Designing a minibinder for a bacterial lactoylglutathione lyase-like lyase

The target is a bacterial lactoylglutathione lyase-like lyase, with this sequence: MLVIPPRERDANRTENHRIQTPEGGNMLDHLSIPVSDLHRSRRFYEQALKPLGYEQVKDMKFAVSFGVLMGYGLSSDPGGEFWIFQGEVTSRPPVHFAFSAESRAEVDAFFAAAVAAGGEDNGQPGVRAQYHPDYYAAFVRDPDGYNIEAVFHRAP

The starting design is an 89-residue minibinder: SKGLSPEEAAALAKVLEPLVKRMVKAMKNGDQDEVREAAEKLLKATGGSRSMASMLRVFYEHPLPEISKLSDAELDEFAKDFVAEYLKN

Co-folded model of the target and the binder:
């Protein structure tokens, strides 16, 4: 698995929140992935993402979305940031993506919830000093083998 | 909620449901111009709603073969469910 460490930005106080600052951001706006069994993956992501503040936003029978609907209520995508849809999983190797956490405790809770929901341990919570000294992350394989990560970049 | 009374929501649903059915039927027939036209009408009918745009986007960006398998009866139910989901938040 290849994880490209994010470049450290100027860390002012507004950048440690999940909500976007008024100046906008360089955040990924949304992501959609195919899953082989939508009901199974919905159950997994409902549990796995809850510690990171995600909730189900849309349920369209063949697609489900999740998002963080906090702060000012200024989600850039009111339909949710993370979508799963019923379809063929064709990627090899499995796709990797990461969710931002707001603390090391959230990374720990993500890992515990994802494994309890049936995900496969792919890297227990811990520091990844080879990326940078404070990089704290956990990795789980989802029901289709996607390598999902929660990461927190600041000192504890 | 969309800040609509129950009567306003019901009236809007009567406008939106036929457009959703029109869009999905066009998708089944491979008529991409008609898909675009129906989707544009859905956006206009909702005042350019970003929530509606988000829901429509999944149809444009990803293959959804289960939608093409809907019978006519299932299409009616799908359209009702789609609009109910839009009105829910």
């Amino acid at each position: 698995m290849l994880v490209i460490p994010p470049r450290e930005r100027d860390a002012n106080r507004t950048e440690n929140h999940r909500i976007q600052t008024p100046e906008g951001g360089n955040m990924l706006d949304h992501l959609s992935i195919p899953v082989s069994d939508l009901h199974r993956s919905r159950r997994f992501y409902e549990q796995a993402l809850k510690p990171l503040g995600y909730e189900q936003v849309k349920d369209m029978k063949f697609a489900v979305s999740f998002g963080v609907l906090m702060g000012y209520g200024l989600s850039s995508d009111p339909g949710g940031e993370f979508w799963i849809f019923q379809g063929e999983v064709t990627s090899r190797p499995p796709v990797h993506f990461a969710f931002s956490a707001e603390s090391r405790a959230e990374v720990d809770a993500f890992f515990a919830a994802a494994v309890a929901a049936g995900g496969e341990d792919n890297g227990q919570p811990g520091v990844r000093a080879q990326y940078h000294p404070d990089y704290y992350a956990a990795f789980v394989r989802d029901p289709d083998g996607y390598n999902i990560e929660a990461v927190f970049h600041r000192a504890p | 909620s969309k800040g609509l009374s129950p009567e306003e929501a019901a009236a809007l649903a009567k406008v939106l449901e036929p457009l959703v059915k029109r869009m999905v039927k066009a998708m089944k027939n491979g008529d991409q111009d008609e898909v675009r036209e129906a989707a544009e009408k859905l956006l206009k009918a909702t005042g350019g709603s970003r929530s509606m745009a988000s829901m429509l986007r999944v149809f444009y960006e990803h293959p959804l073969p289960e939608i093409s398998k809907l019978s006519d009866a299932e299409l009616d139910e799908f359209a009702k469910d789609f609009v109910a989901e839009y009105l829910k938040n």

All structures and binding effects here are computed, and would take experiments to confirm.

What happens when the binder takes the replacements Lys2Pro and Arg50Lys? Lys2 sits in a loop near the target's like-charged Lys58, while Arg50, in helix 3, hydrogen-bonds to the backbone of target Ser76 and rests on Pro78. The predicted effect is neutral, so the starting sequence remains the working design. Pro2 makes no lasting contact, and Lys50 keeps only the packing. Relief from repulsion may offset the lost hydrogen bond, or neither may matter much.

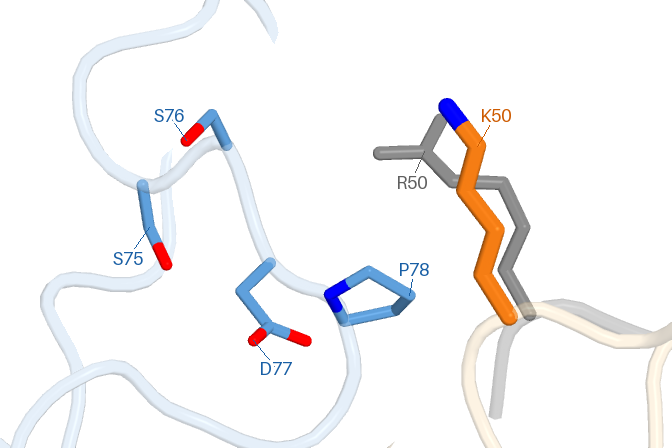
Arg50Lys beside target Ser75, Ser76, Asp77 and Pro78, with the old side chain gray, the new one orange and target residues blue. Dashes in these pictures mark polar contacts in a single prediction; some don't hold up in repeat predictions, and the text doesn't count them.

How do Met55Phe and Ile67Gly fare? In helix 3, Met55 lies against the target's Lys58 and Met60, and Ile67 against its Phe62. The variant is a poorer predicted binder and is dropped. It has no reliable modelled position, so explanations are tentative: a rigid ring may fit less well than methionine, and glycine removes a hydrophobic contact.

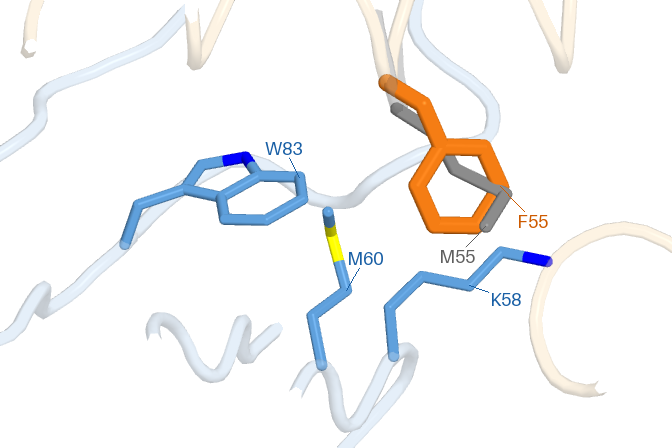
Met55Phe with target Lys58, Met60 and Trp83.

What about His62Phe and Leu70Phe? The binder's His62 hydrogen-bonds to target Ser32 and packs against it and Phe85, while its loop residue Leu70 touches the target's Phe62. Predicted binding is essentially unchanged, and neither replacement is kept. The new ring at 62 meets target Ser32, Ala63, Trp83 and Phe85 but cannot make the hydrogen bond, and Phe70 repeats leucine's contact. Binder Pro63 takes over from Leu64 against Phe85, so gains and losses may cancel.

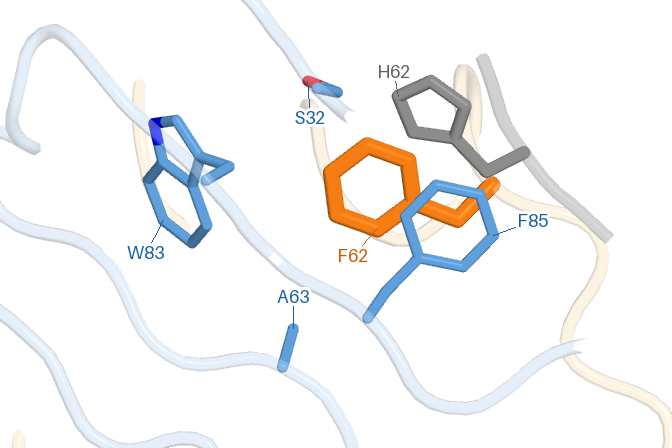
His62Phe among target Ser32, Ala63, Trp83 and Phe85.

What does Met55Phe do alongside Ser54Asn? The binder's Ser54 hydrogen-bonds to target Asp77, next to where Met55 meets Lys58 and Met60. The predicted effect is negative, and the pair is discarded. The complex is too uncertain to read contacts from. Both variants with Phe55 have lost ground, which casts suspicion on the ring, though it is never tested alone.

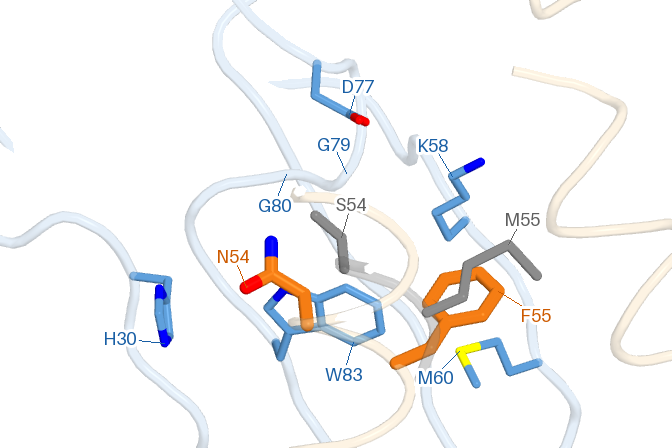
Met55Phe and Ser54Asn near target His30, Lys58, Met60, Asp77 and Trp83.

What comes of Pro63Gly and Leu64Gly? In helix 3, Pro63 only grazes the target's Phe85 and Gln86, and Leu64 packs against Phe85. This is a better predicted binder, and it becomes the working design. The glycines themselves make almost no contact, but the binder shifts. Its Ser49 and the backbone of Arg50 and Ser51 now hydrogen-bond to target Asp77. Ser54 gives up its bond to Asp77, Ser51 its bond to Lys58, and Arg50 its packing on Pro78. Smaller, more flexible residues may let the helix settle into a better position.

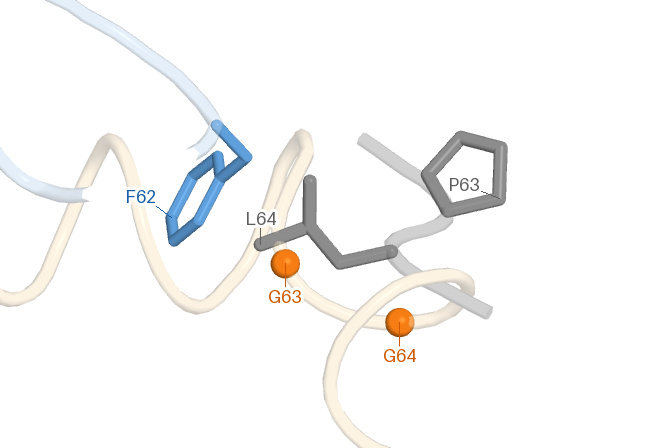
Leu64Gly and Pro63Gly near target Phe62, with the old binder laid onto the new pose.

Where do Val58Ser and Glu85Lys lead? The binder's Val58 nestles against target Met60, Phe62 and Trp83. Glu85, in helix 4, packs against target Lys58 and Asp59 and forms hydrogen bonds involving backbone atoms with both. The predicted effect is strongly negative, and the working design stands. No dependable pose emerges. Serine probably suits the hydrophobic patch badly, and Lys85 could be repelled by the target's Lys58.

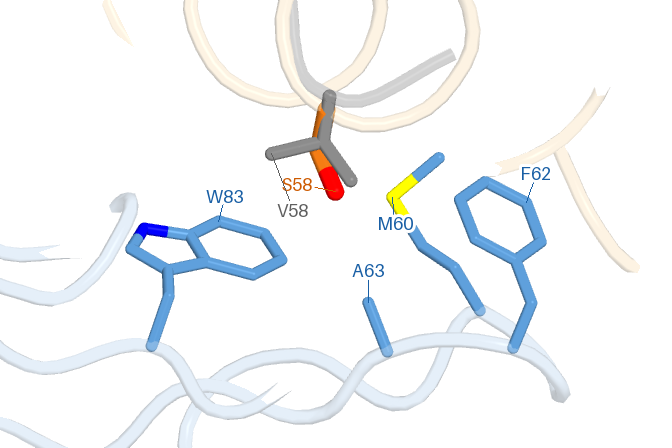
Val58Ser by target Met60, Phe62, Ala63 and Trp83, with the variant laid onto the earlier design's pose.

How does the binder respond to Ser1Phe and Lys2Arg at its tip? Ser1 brushes the target's Ser75 and Ser76, and Lys2 remains near its Lys58. The result is a much poorer predicted binder, with no trustworthy placement, and is set aside. Such light starting contacts do not explain so large a loss.

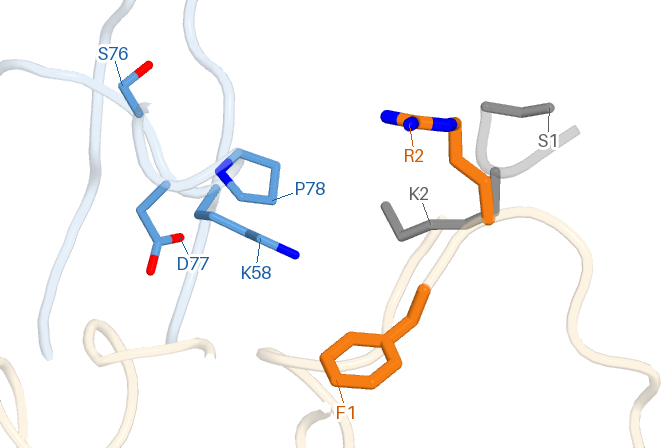
Lys2Arg and Ser1Phe near target Lys58, Ser76, Asp77 and Pro78.

What follows from Phe59Met and Phe78Tyr? In the current pose, the binder's Phe59 skims target Met60 and Phe62, and Phe78, in helix 4, has no consistent contact. The predicted effect is positive, and both replacements join the working design. Met59 touches the same residues just as lightly, and Tyr78 only just reaches Phe62, so the contacts leave the gain unexplained.

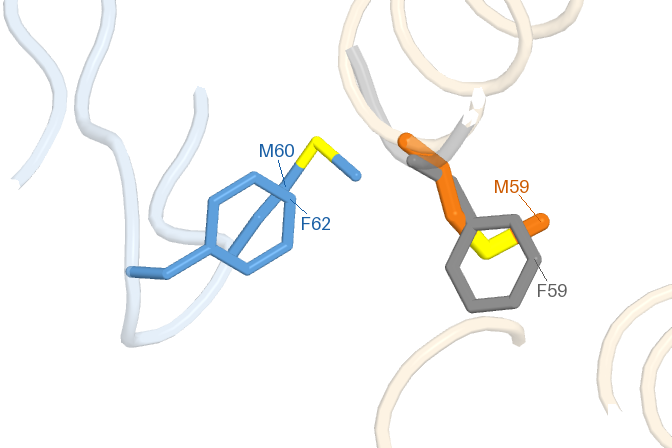
Phe59Met beside target Met60 and Phe62.

What do Val58Met and Glu66Tyr bring? Both sit in helix 3, Val58 on the target's Met60, Phe62 and Trp83, and Glu66 on its Phe62. Together they make a much better predicted binder and are carried forward. Met58 keeps valine's partners and extends to Ala63 and Phe85, while Tyr66 lies against both Lys61 and Phe62. The binder's Met59 now packs properly against target Met60 and Phe62, and Tyr78 hydrogen-bonds to the Met60 backbone. A long, flexible side chain probably fills the hydrophobic patch more completely, with the tyrosine ring covering its edge.

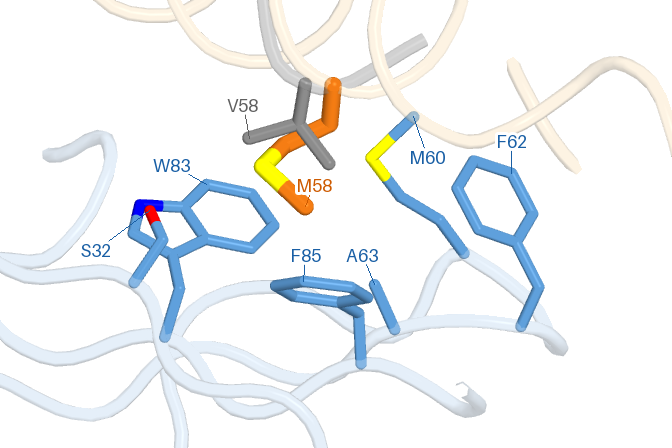
Val58Met among target Ser32, Met60, Phe62, Ala63, Trp83 and Phe85.

What is the effect of Met59His and Gly63Asp? The binder's Met59 rests on target Met60 and Phe62, and Gly63 scarcely touches that phenylalanine. The predicted effect is sharply negative, so neither stays. The model cannot place this variant with confidence, but polar or charged groups are plausibly costly beside such an oily surface.

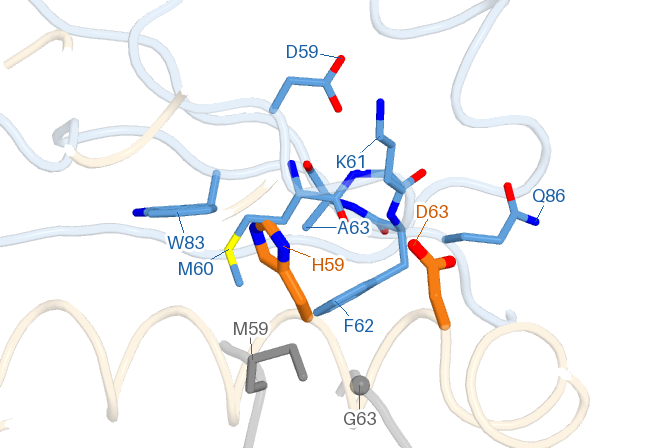
Met59His and Gly63Asp near target Met60, Lys61, Phe62 and Trp83, with the variant laid onto the earlier design's pose.

And Tyr66Arg with Glu85Tyr? The binder's Tyr66 covers target Lys61 and Phe62, while Glu85 packs and hydrogen-bonds along Lys58 and Asp59. This round yields a far poorer predicted binder, which is rejected. Arg66 touches only Phe62, Tyr85 touches only Asp59, and binder Met59 loses Phe62. The missing hydrogen bonds at 85 may matter, as may a positive charge near the target's Lys61.

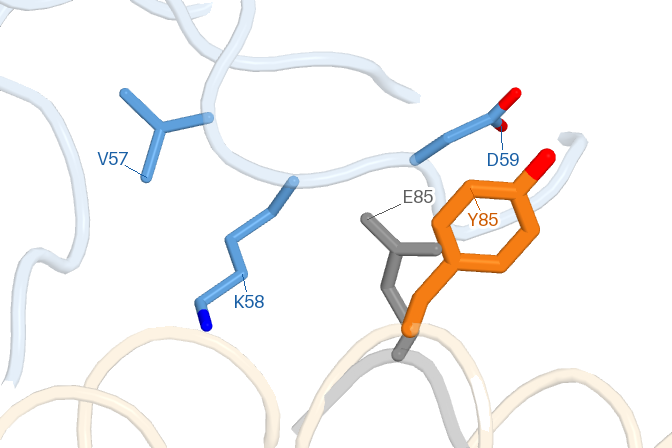
Glu85Tyr beside target Val57, Lys58 and Asp59.

What do Lys2Tyr and Tyr78Gln do? The binder's Lys2, still near target Lys58, now forms a salt bridge with Asp77. Tyr78 bonds to the backbone of target Met60 and leans on Lys61. The predicted effect is negative, and the working design is retained. Tyr2 finds no stable partner, and Gln78 barely reaches Met60 and Lys61. Binder Arg50 also loses its salt bridge to target Asp29, and Asn89 its contact with Pro78. The cost is probably spread over these losses.

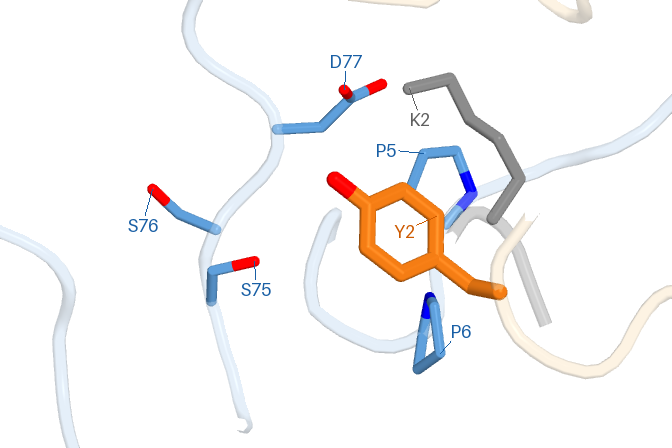
Lys2Tyr near target Pro5, Pro6, Ser75, Ser76 and Asp77, with the old binder laid onto the new pose.

What if Tyr66Glu and Tyr78Phe restore two starting residues? The tyrosines both touch the target's Lys61, with Tyr66 also on Phe62 and Tyr78 bonded to the Met60 backbone. The variant is a poorer predicted binder, so the tyrosines stay. Glu66 reaches only Phe62, Phe78 has no persistent contact, and binder Met59 slips off Met60. Phenylalanine lacks tyrosine's hydroxyl, which likely anchors position 78, though this round cannot separate the two changes.

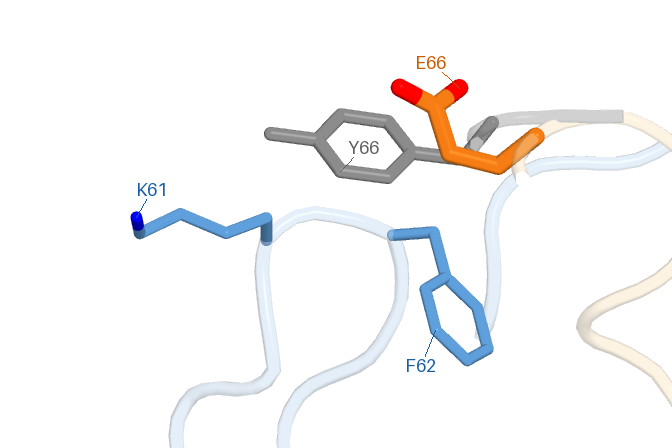
Tyr66Glu beside target Lys61 and Phe62.

How do Met58Val and Gly63Tyr play out? The binder's Met58 spans target Met60, Phe62, Ala63, Trp83 and Phe85, while Gly63 hardly meets Phe62. The predicted effect is heavily negative, and both are dropped. Tyr63 does pack against Phe62, but Val58 falls short of Ala63 and Phe85, and binder Met59 and Tyr78 lose their hold on Met60. The new ring apparently cannot repay those losses, and may itself crowd the interface.

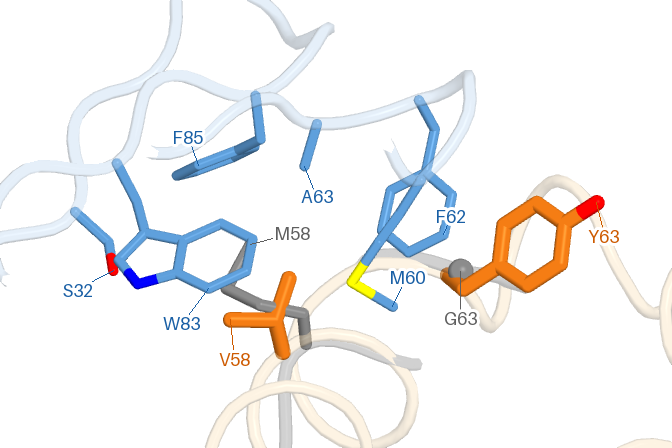
Met58Val and Gly63Tyr with target Ser32, Met60, Phe62, Ala63, Trp83 and Phe85.

What happens with Ser54Pro and Gly63Asn? The binder's Ser54 lightly touches target Gly79 and Trp83, and Gly63 grazes Phe62. The outcome is a much poorer predicted binder, and it is not adopted. Pro54 packs against target Asp77 and Gly79, Asn63 against Phe62, and binder Arg50 against Pro78. However, binder Lys2 and Ser49 lose Asp77, and Arg50 loses Asp29. Proline may distort helix 3 and disturb these polar links, though Asn63 could share the blame.

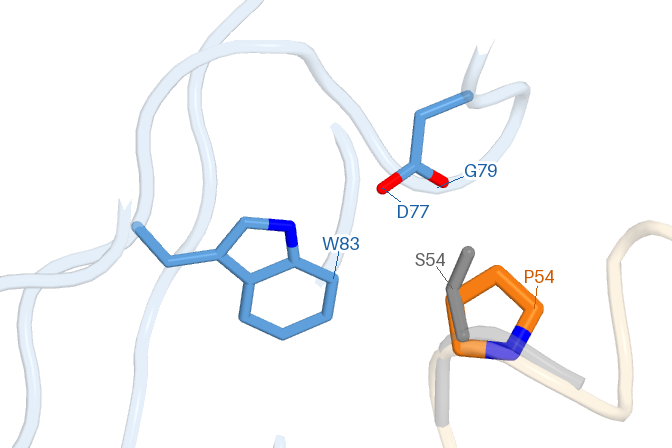
Ser54Pro near target Asp77, Gly79 and Trp83.

The best design overall carries Val58Met, Phe59Met, Pro63Gly, Leu64Gly, Glu66Tyr and Phe78Tyr. It is a far better predicted binder than the start, with a confidently modelled interface: SKGLSPEEAAALAKVLEPLVKRMVKAMKNGDQDEVREAAEKLLKATGGSRSMASMLRMMYEHGGPYISKLSDAELDEYAKDFVAEYLKN

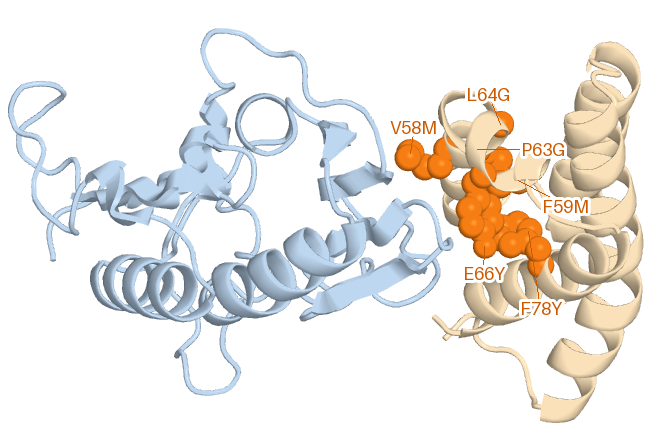
The whole final complex, with the target pale blue, the binder pale orange and side chains that differ from the start as orange spheres.

The predictions favor flexible hydrophobic side chains against the target's Met60, Phe62, Ala63, Trp83 and Phe85. Binder Met58 reaches across this patch, supported by Met55, Met59, His62 and Phe82. At its edge they favor tyrosines, with Tyr66 over target Lys61 and Phe62, and Tyr78 bonding to the Met60 backbone. Polar contacts complete the interface: binder Lys2, Ser49, Arg50 and Ser51 engage target Asp77, Arg50 pairs with Asp29, and Glu85 holds Lys58 and Asp59.

The predictions also favor glycines at binder positions 63 and 64, and every later variant with a larger residue at 63 fares much worse. Other choices to avoid are proline at 54, phenylalanine at 55, short or polar residues at 58, histidine at 59, and giving up either tyrosine or Glu85. Because all replacements come in pairs, these preferences for single positions remain inferences.